# Editing a nanobody against a histidine phosphatase family protein

The nanobody covered a surface built mostly of loops on its target, a histidine phosphatase family protein from Chloroflexota. Isoleucines and other nonpolar residues lay there among charged side chains. All structures and binding outcomes described here were computed, not measured.

Target sequence: MKILFVRHAETDWNKANRFQGIIDIDISEHGQHQANLLSEYLYKQIPDINKIYTSPLKRTKHTAMLVAKKFNLNITPLDSLIEYSVGVFAGKNIDEMTTNDQYQDTYEDFMKENNWNLVPAAEKFDSRYQRAIKALQTIFNDSDKDSCILVVSHGGFMQTLISVLLGSKRVWGFQTNNTGIYEFSIEENNIQLSDEGEWIYKQDDYIALNPKKWSIIRFNDVAHLKERE

Starting nanobody: QVQLQESGGGLVQPGGSLRLSCAASGRISSNGAVSWFRQAPGKEREFVATAALSVNFKFYADSVQGRFTVSRDNAKNTVYLQMNSLKPEDTAVYYCAILGEDEKGEYNMYWGQGTQVTVSS

Predicted starting complex, target first:
């Protein structure tokens, strides 16, 4: 099977460098253009996409719908794919947080260790990790060897999603461009993701030792956007 | 300006239930989030629960998981906190806070005045 992850297209808050979290901001006009470029590129390069999952937020659903229209597919919203809550930081930009904000001290403490647990109403790391497990469990339980799955999610949450897919207990940080594409090939379909985040075969657990079974094909591929420049 | 008012607090026995309400005066867009906080005497204000306003996404503090539920009545522009299996440790002033866009297009967190919940035999 193949699984692809795509970050939603640009919003005005991406352009303005504002924290978004669970605030339901839709894609901008420029974001719609990015999503159209994405849909054309995916149709040419990966025409065998046959399932689309999305976060329930407008920006991810709208991006997913523009791709789905090109493929003549339906989209399946999953609540577990939503961006994590950034709590009291939502709607703030970085400059507002450092000089003249009621949460300036909270932001400064947050920045020392990048610790979201210090931010009021922000989602804790464990909750994010468990949602990523649940999302992947749902997707893999509904898949077979012929599945080619697109998952439209968010920059922050995709770091957790992809880390869990790779079997990591550590959440890896990596850059996620708007409409950036991550593609994985998985040539095993007798596997389960445990509630603890471990990939297990029904018979044995040796799959992680064979690099031909699990491959990274694309990582933040933005070739469809190069024409803007 | 947006103003929030909590109601439904009171005295209840351990194991009992209460439902808190948070009503907004003024218009807040539905693309935001609501959070509940509580403050016990002599303690810092602590997080209780958050719900998104536009989608079905909620999360809770560990101390209340499985006992408390956030819900919304969109027709009444009101958010609820259903508190079941109450314990003496749940005694606090409960505050709702809404993060949302006001009529001027500004995103802020708006706080209620609080409602007292007392769990005592």
């Amino acid at each position: 099977m193949k699984i692809l992850f795509v970050r939603h297209a640009e919003t005005d808050w991406n352009k303005a460098n504002r924290f978004q979290g669970i605030i339901d901001i839709d894609i901008s006009e420029h974001g719609q253009h990015q999503a159209n470029l994405l849909s054309e590129y995916l149709y040419k390069q990966i025409p065998d996409i046959n399932k689309i999952y999305t976060s329930p937020l407008k920006r991810t659903k709208h991006t997913a719908m523009l791709v789905a229209k090109k493929f003549n597919l339906n989209i399946t919203p999953l609540d577990s794919l939503i961006e994590y809550s950034v709590g009291v930081f939502a709607g703030k930009n970085i400059d507002e947080m450092t000089t003249n904000d009621q949460y300036q001290d909270t932001y400064e403490d947050f920045m020392k260790e990048n610790n979201w647990n210090l931010v009021p109403a922000a989602e804790k790391f464990d909750s994010r990790y468990q949602r990523a497990i649940k999302a992947l469990q749902t997707i893999f339980n509904d898949s077979d060897k012929d599945s080619c799955i697109l998952v439209v999610s968010h920059g922050g949450f995709m770091q957790t999603l992809i880390s869990v897919l790779l079997g990591s207990k550590r959440v890896w940080g990596f850059q996620t461009n708007n409409t950036g594409i991550y593609e994985f090939s998985i040539e095993e379909n007798n596997i389960q993701l445990s509630d603890e985040g471990e990939w297990i075969y029904k018979q044995d657990d040796y799959i992680a030792l064979n690099p031909k079974k699990w491959s990274i094909i694309r990582f933040n591929d933005v070739a469809h956007l190069k024409e803007r420049e | 300006q947006v103003q929030l008012q909590e109601s439904g607090g009171g005295l209840v026995q351990p194991g009992g239930s209460l439902r808190l309400s948070c009503a907004a005066s003024g218009r807040i867009s539905s693309n935001g989030a609501v959070s509940w906080f509580r403050q016990a005497p002599g303690k810092e204000r602590e997080f209780v629960a958050t719900a998104a306003l536009s989608v079905n996404f909620k999360f809770y503090a560990d101390s209340v998981q499985g006992r408390f539920t956030v819900s919304r009545d969109n027709a009444k522009n009101t958010v609820y906190l259903q508190m079941n299996s109450l314990k003496p440790e749940d005694t606090a002033v409960y505050y709702c806070a809404i993060l949302g866009e006001d009529e001027k297009g500004e995103y802020n967190m708006y706080w209620g005045q609080g409602t007292q919940v007392t769990v005592s035999s």

Residues are numbered sequentially along each chain, without an antibody numbering scheme. Each trial edited the current lead, the best binder up to that point.

## Trial 1: F57L

Phe57 in the binder's CDR2 rested against target Ile22, Ile82 and Arg131. With the starting design as the baseline, F57L sharply lowered predicted affinity.

Leu57 reached only Ile82, and binder Ala33 and Phe59 also lost contacts. The smaller side chain probably could not span the surface that the ring had covered.

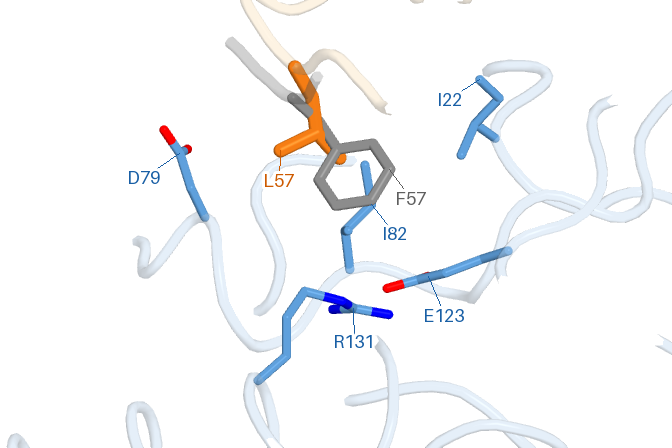
F57L, with the old side chain in gray, the new one in orange, and target residues including Ile22, Ile82 and Arg131 in blue. Only one of the repeated predictions is pictured each time, with dashes for its possible hydrogen bonds; only those that persist from model to model count as bonds in the text.

## Trial 2: S54G and N108E

Ser54 in CDR2 hydrogen-bonded to target Asp24, while Asn108 in CDR3 grazed target Lys92. After S54G and N108E, the binder was expected to bind more loosely.

Gly54 made no lasting contact, and Glu108 stayed peripheral. Loss of the serine hydroxyl was a plausible cause, though the edits were not separated.

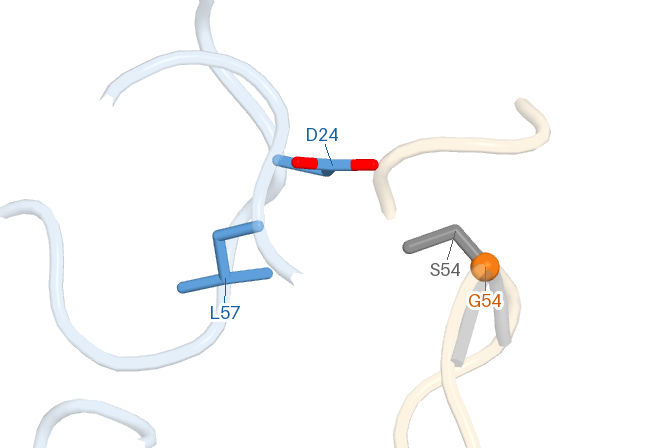
S54G beside target Asp24 and Leu57.

## Trial 3: Y107F

Tyr107 in CDR3 lay against target Trp13, Ile23 and Ile25. The Y107F variant gained predicted affinity and became the current lead.

Phe107 touched Trp13 and Ile23, so no added contact explained the gain. This nonpolar patch may have preferred a ring without a hydroxyl, which is costly to remove from water.

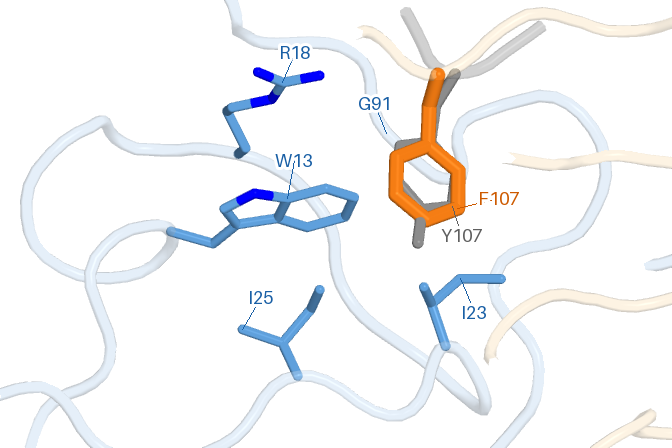
Y107F among target Trp13, Ile23 and Ile25.

## Trial 4: F59L

Phe59 in CDR2 covered target Ser85, Ala121, Ala122 and Glu123. Variant F59L was modelled as an improved binder, and the edit joined Y107F in the current lead.

Leu59 kept only Glu123, but binder Thr50 now met target Ala121, binder Val55 reached target Ile82, and binder Asn56 hydrogen-bonded to target Asp79. Reduced bulk may have let the rest of CDR2 settle closer.

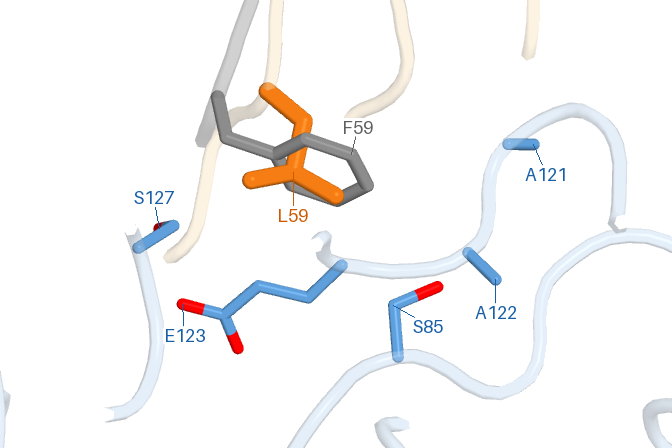
F59L near target Ser85, Ala121, Ala122 and Glu123.

## Trial 5: N31F and A52R

Asn31 in CDR1 shared a backbone-to-backbone hydrogen bond with target Asp24, and Ala52 in CDR2 touched target Ile22. Relative to the current lead, N31F with A52R greatly lowered computed affinity.

The variant could not be placed reliably on the target. A long, charged arginine might have crowded Ile22, but neither edit could be blamed alone.

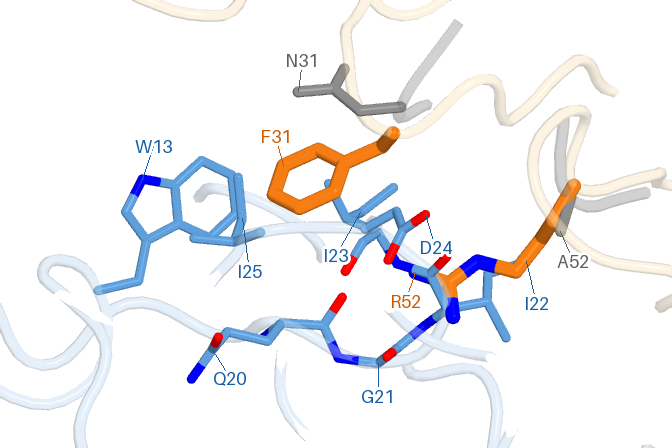
N31F and A52R laid onto the earlier design's pose, near target Ile22, Ile23 and Asp24.

## Trial 6: T50R

Thr50 in CDR2 sat against target Ala121. After T50R, the binder was predicted to bind much as before, and the current lead stood.

Arg50 hydrogen-bonded to the Ala121 backbone, and the pose shifted. Among other changes, binder Phe37 replaced Phe47 against Ala121, and binder Val55 left target Ile82. Gains and losses perhaps cancelled.

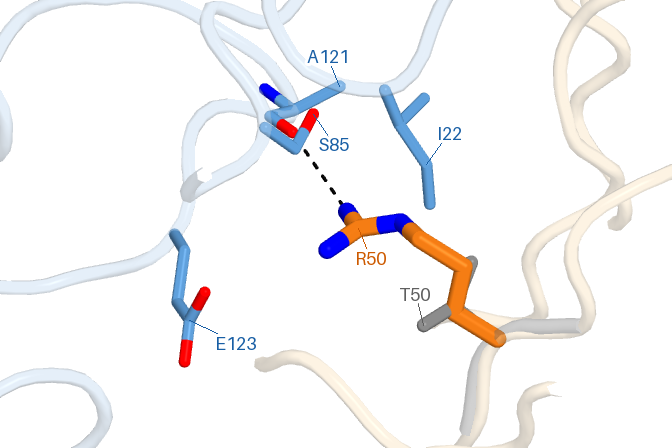
T50R near target Ser85 and Ala121, with the old binder laid onto the new pose.

## Trial 7: T50V

The same threonine, against target Ala121, next became valine. The T50V variant roughly kept its predicted affinity and was not adopted.

The similarly shaped Val50 preserved the contact, suggesting that the threonine hydroxyl contributed little.

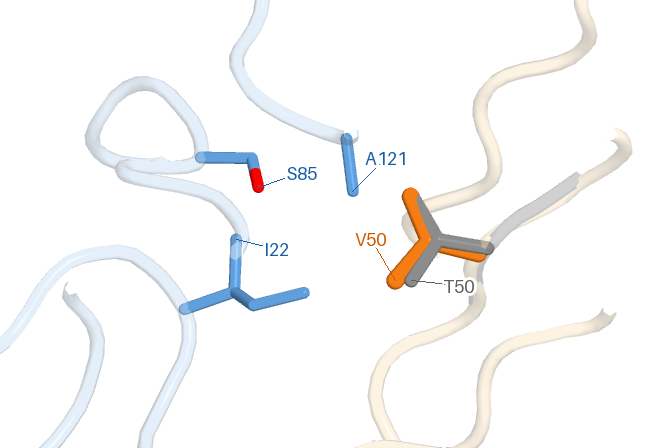
T50V beside target Ile22, Ser85 and Ala121.

## Trial 8: S54R and L59T

Binder Ser54 hydrogen-bonded to target Asp24, and binder Leu59 touched target Glu123. The variant with S54R and L59T was modelled as a severely compromised binder.

Arg54 touched Asp24 without the hydrogen bond and brought its positive charge near target Lys58. Thr59 added a hydrogen bond to target Ser127, but binder Asp62 lost its salt bridge to target Lys124. Charge repulsion may have contributed, although neither edit was isolated.

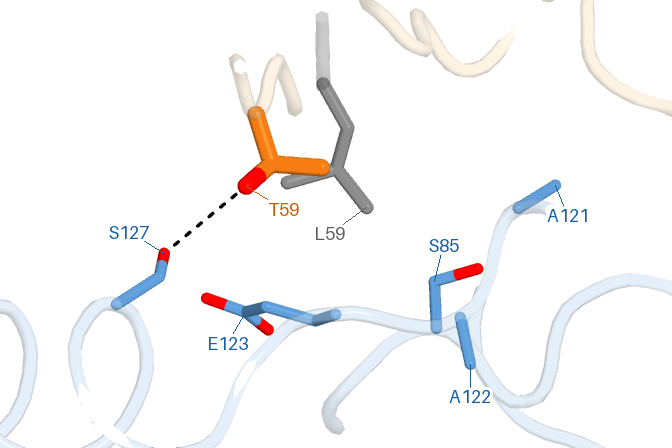
L59T near target Glu123 and Ser127.

## Trial 9: S54N and V55Q

Next to binder Ser54 and its bond to target Asp24, binder Val55 nestled against target Pro56, Leu57 and Ile82. After S54N and V55Q, the binder was expected to bind far more loosely.

Asn54 still hydrogen-bonded to Asp24, but Gln55 found no stable partner. New CDR3 hydrogen bonds to target Lys92 came with losses across CDR2. Polar glutamine probably suited the nonpolar patch poorly, though its share of the effect was unknown.

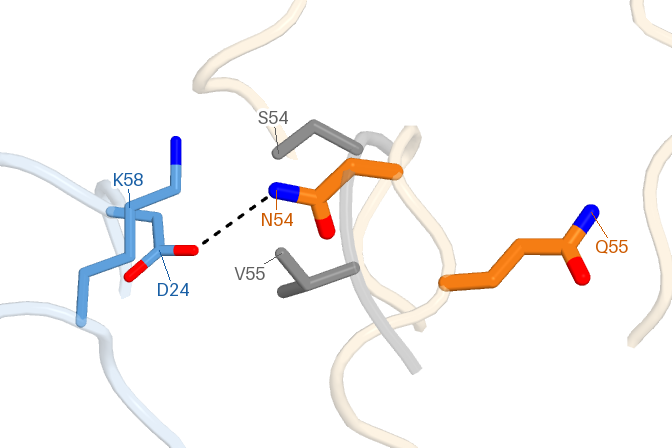
V55Q and S54N near target Asp24 and Lys58, with the old binder laid onto the new pose.

## Trial 10: N31Y

Binder Asn31 leaned on target Asp24 and paired with its backbone. N31Y left predicted affinity near that of the current lead and was not carried forward.

Tyr31 kept the backbone bond and also reached target Ile23 and Ile25. Binder Leu99, however, lost target Ile23 and Ala90, possibly offsetting the added packing.

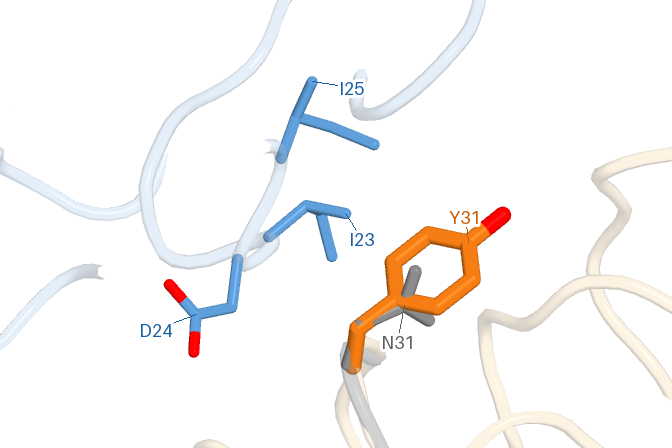
N31Y alongside target Ile23, Asp24 and Ile25.

## Trial 11: A33Q and L99I

Ala33 in CDR1 touched target Ile22, while Leu99 in CDR3 touched target Ile23 and Ala90. The variant with A33Q and L99I gained computed affinity, and both edits entered the current lead.

Gln33 lay along Ile22 and Ile23 and hydrogen-bonded to the backbone of target Gly87. Ile99 met target Val88 and Ala90, and binder Met109 gained target Tyr103. The edits may have been complementary, with glutamine taking over Ile23, so the credit belonged to the pair.

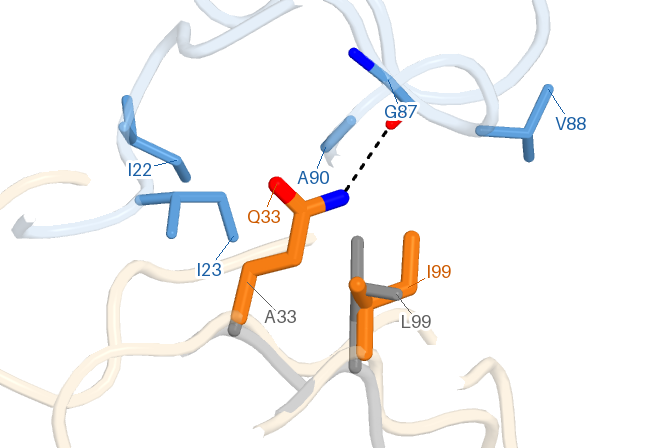
L99I and A33Q among target Ile22, Ile23, Gly87, Val88 and Ala90.

## Trial 12: N31W and T50K

Binder Asn31 paired with the backbone of target Asp24, and binder Thr50 touched target Ala121. The variant with N31W and T50K was predicted to be a much weaker binder.

The pose shifted, leaving Trp31 without a steady contact. Lys50 bonded to the Ala121 backbone, while binder Gln33 traded its bond to target Gly87 for bonds to Ser85 and Ala121. Either edit, or both, could have displaced CDR1.

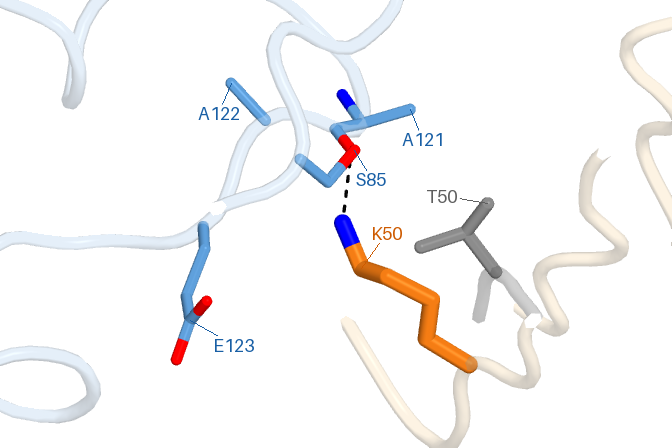
T50K near target Ser85 and Ala121.

## Trial 13: F57I

Binder Phe57 by now spanned target Ile22, Ile82, Ser85, Glu123 and Arg131. With the current lead as the baseline, F57I steeply lowered predicted affinity.

Ile57 touched only target Asp79 and Ile82, and binder Asn56 lost its hydrogen bond to Asp79. As with leucine, an aliphatic side chain apparently could not replace the broad, flat ring.

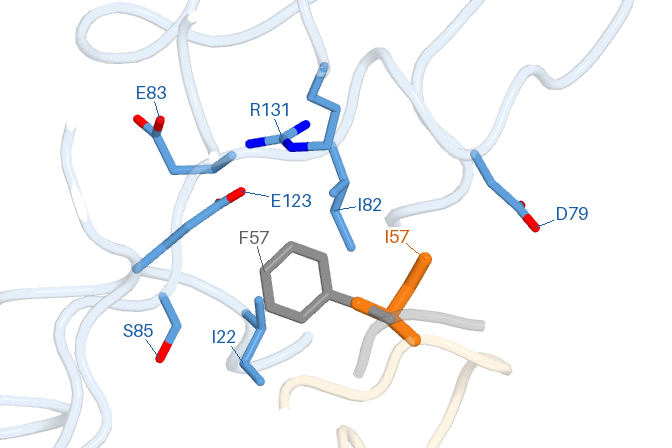
F57I among target Ile22, Asp79, Ile82 and Arg131.

## Trial 14: A52V

Binder Ala52 rested on target Ile22. After A52V, the binder was expected to bind more loosely.

Val52 still touched Ile22, but the pose moved. Binder Asn31 lost its backbone-to-backbone pairing with target Asp24, bonding to it differently, and binder Gln33 left target Gly87 for other partners. The extra methyl groups probably lacked room.

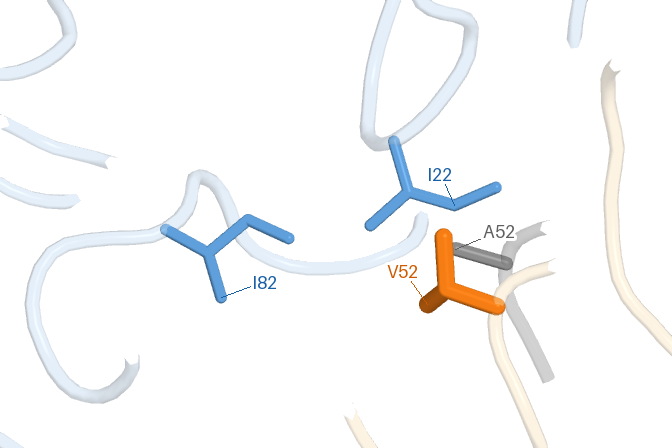
A52V beside target Ile22 and Ile82.

## Trial 15: S54H

Binder Ser54 both touched and hydrogen-bonded to target Asp24. The S54H variant lost predicted affinity.

His54 preserved both interactions, so the contacts did not explain the loss.

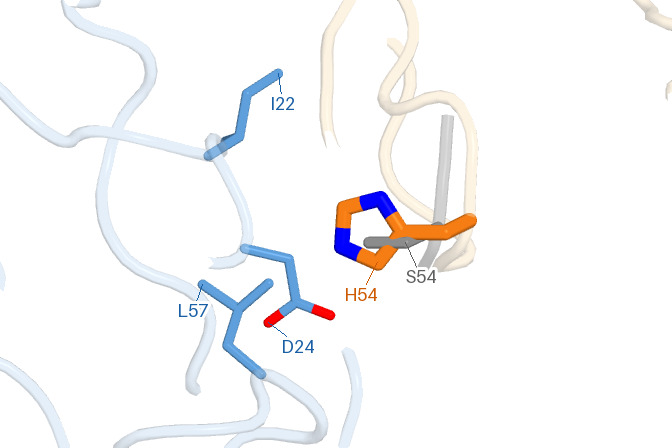
S54H near target Ile22, Asp24 and Leu57.

## Trial 16: G32Y and S54R

Gly32 in CDR1 only brushed target Ile22 and Ile23, while binder Ser54 held target Asp24. The variant with G32Y and S54R was modelled as a far poorer binder.

Tyr32 scarcely engaged the target. Arg54 formed a salt bridge with Asp24 but again approached target Lys58, and binder Asn31 lost its backbone bond to Asp24. Repulsion, a disturbed CDR1, or both may have outweighed the salt bridge.

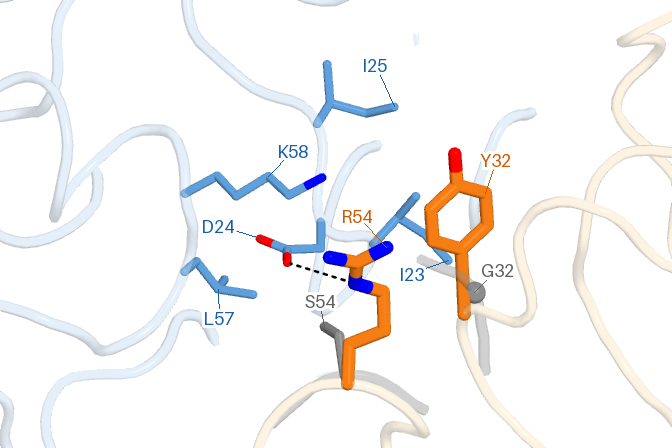
S54R and G32Y near target Ile23, Asp24 and Lys58.

## Trial 17: L59I

Binder Leu59 lay against target Glu123. L59I kept computed affinity at about the baseline, and the current lead was retained.

Ile59 made the same contact, suggesting that the position of the branch mattered little here.

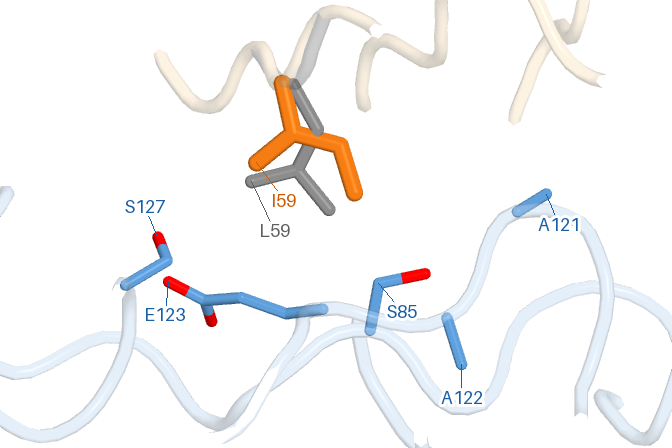
L59I beside target Glu123 and Ser127.

## The design with A33Q, F59L, L99I and Y107F

The best design overall emerged from trial 11. It was predicted to bind far better than the starting nanobody, with a confidently modelled interface.

Final nanobody: QVQLQESGGGLVQPGGSLRLSCAASGRISSNGQVSWFRQAPGKEREFVATAALSVNFKLYADSVQGRFTVSRDNAKNTVYLQMNSLKPEDTAVYYCAIIGEDEKGEFNMYWGQGTQVTVSS

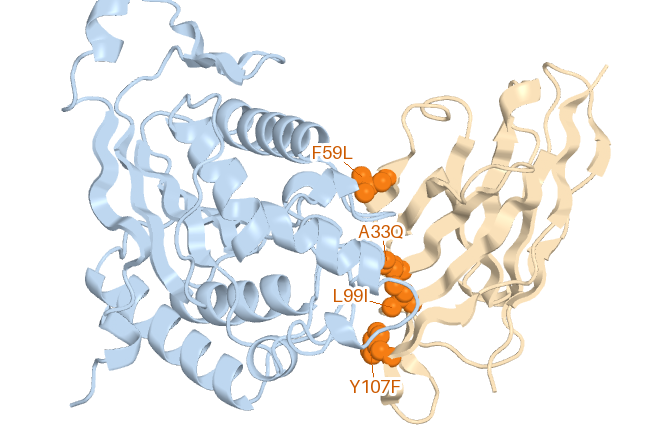
The final complex, with the target in pale blue, the binder in pale orange, and side chains that differ from the start as orange spheres.

## What this target wants from a binder

In CDR2, the predictions favored an aromatic ring at binder position 57, spread across target Ile22, Ile82 and Arg131. Nearby they favored small residues: binder Ala52 against Ile22, and binder Ser54 bonded to target Asp24. Nonpolar Val55 appeared to suit target Pro56 and Leu57, although it was changed only in a pair. At binder position 59, leucine was preferred to phenylalanine, and isoleucine served about equally.

In the other loops, the predictions favored binder Phe107 on the patch around target Trp13, and binder Gln33 together with Ile99 along target Gly87, Val88 and Ala90. Binder position 31 tolerated tyrosine, which kept the backbone pairing with target Asp24. Position 50 accepted valine or arginine without benefit.

The changes to avoid, by these predictions, were replacing the ring at 57 with an aliphatic side chain and adding bulk at 52 or 54. Paired edits also cast doubt on a polar residue at 55 and on positive charge near target Lys58. A new hydrogen bond or salt bridge did not ensure better predicted binding, so each edit had to be judged by its effect on the whole interface.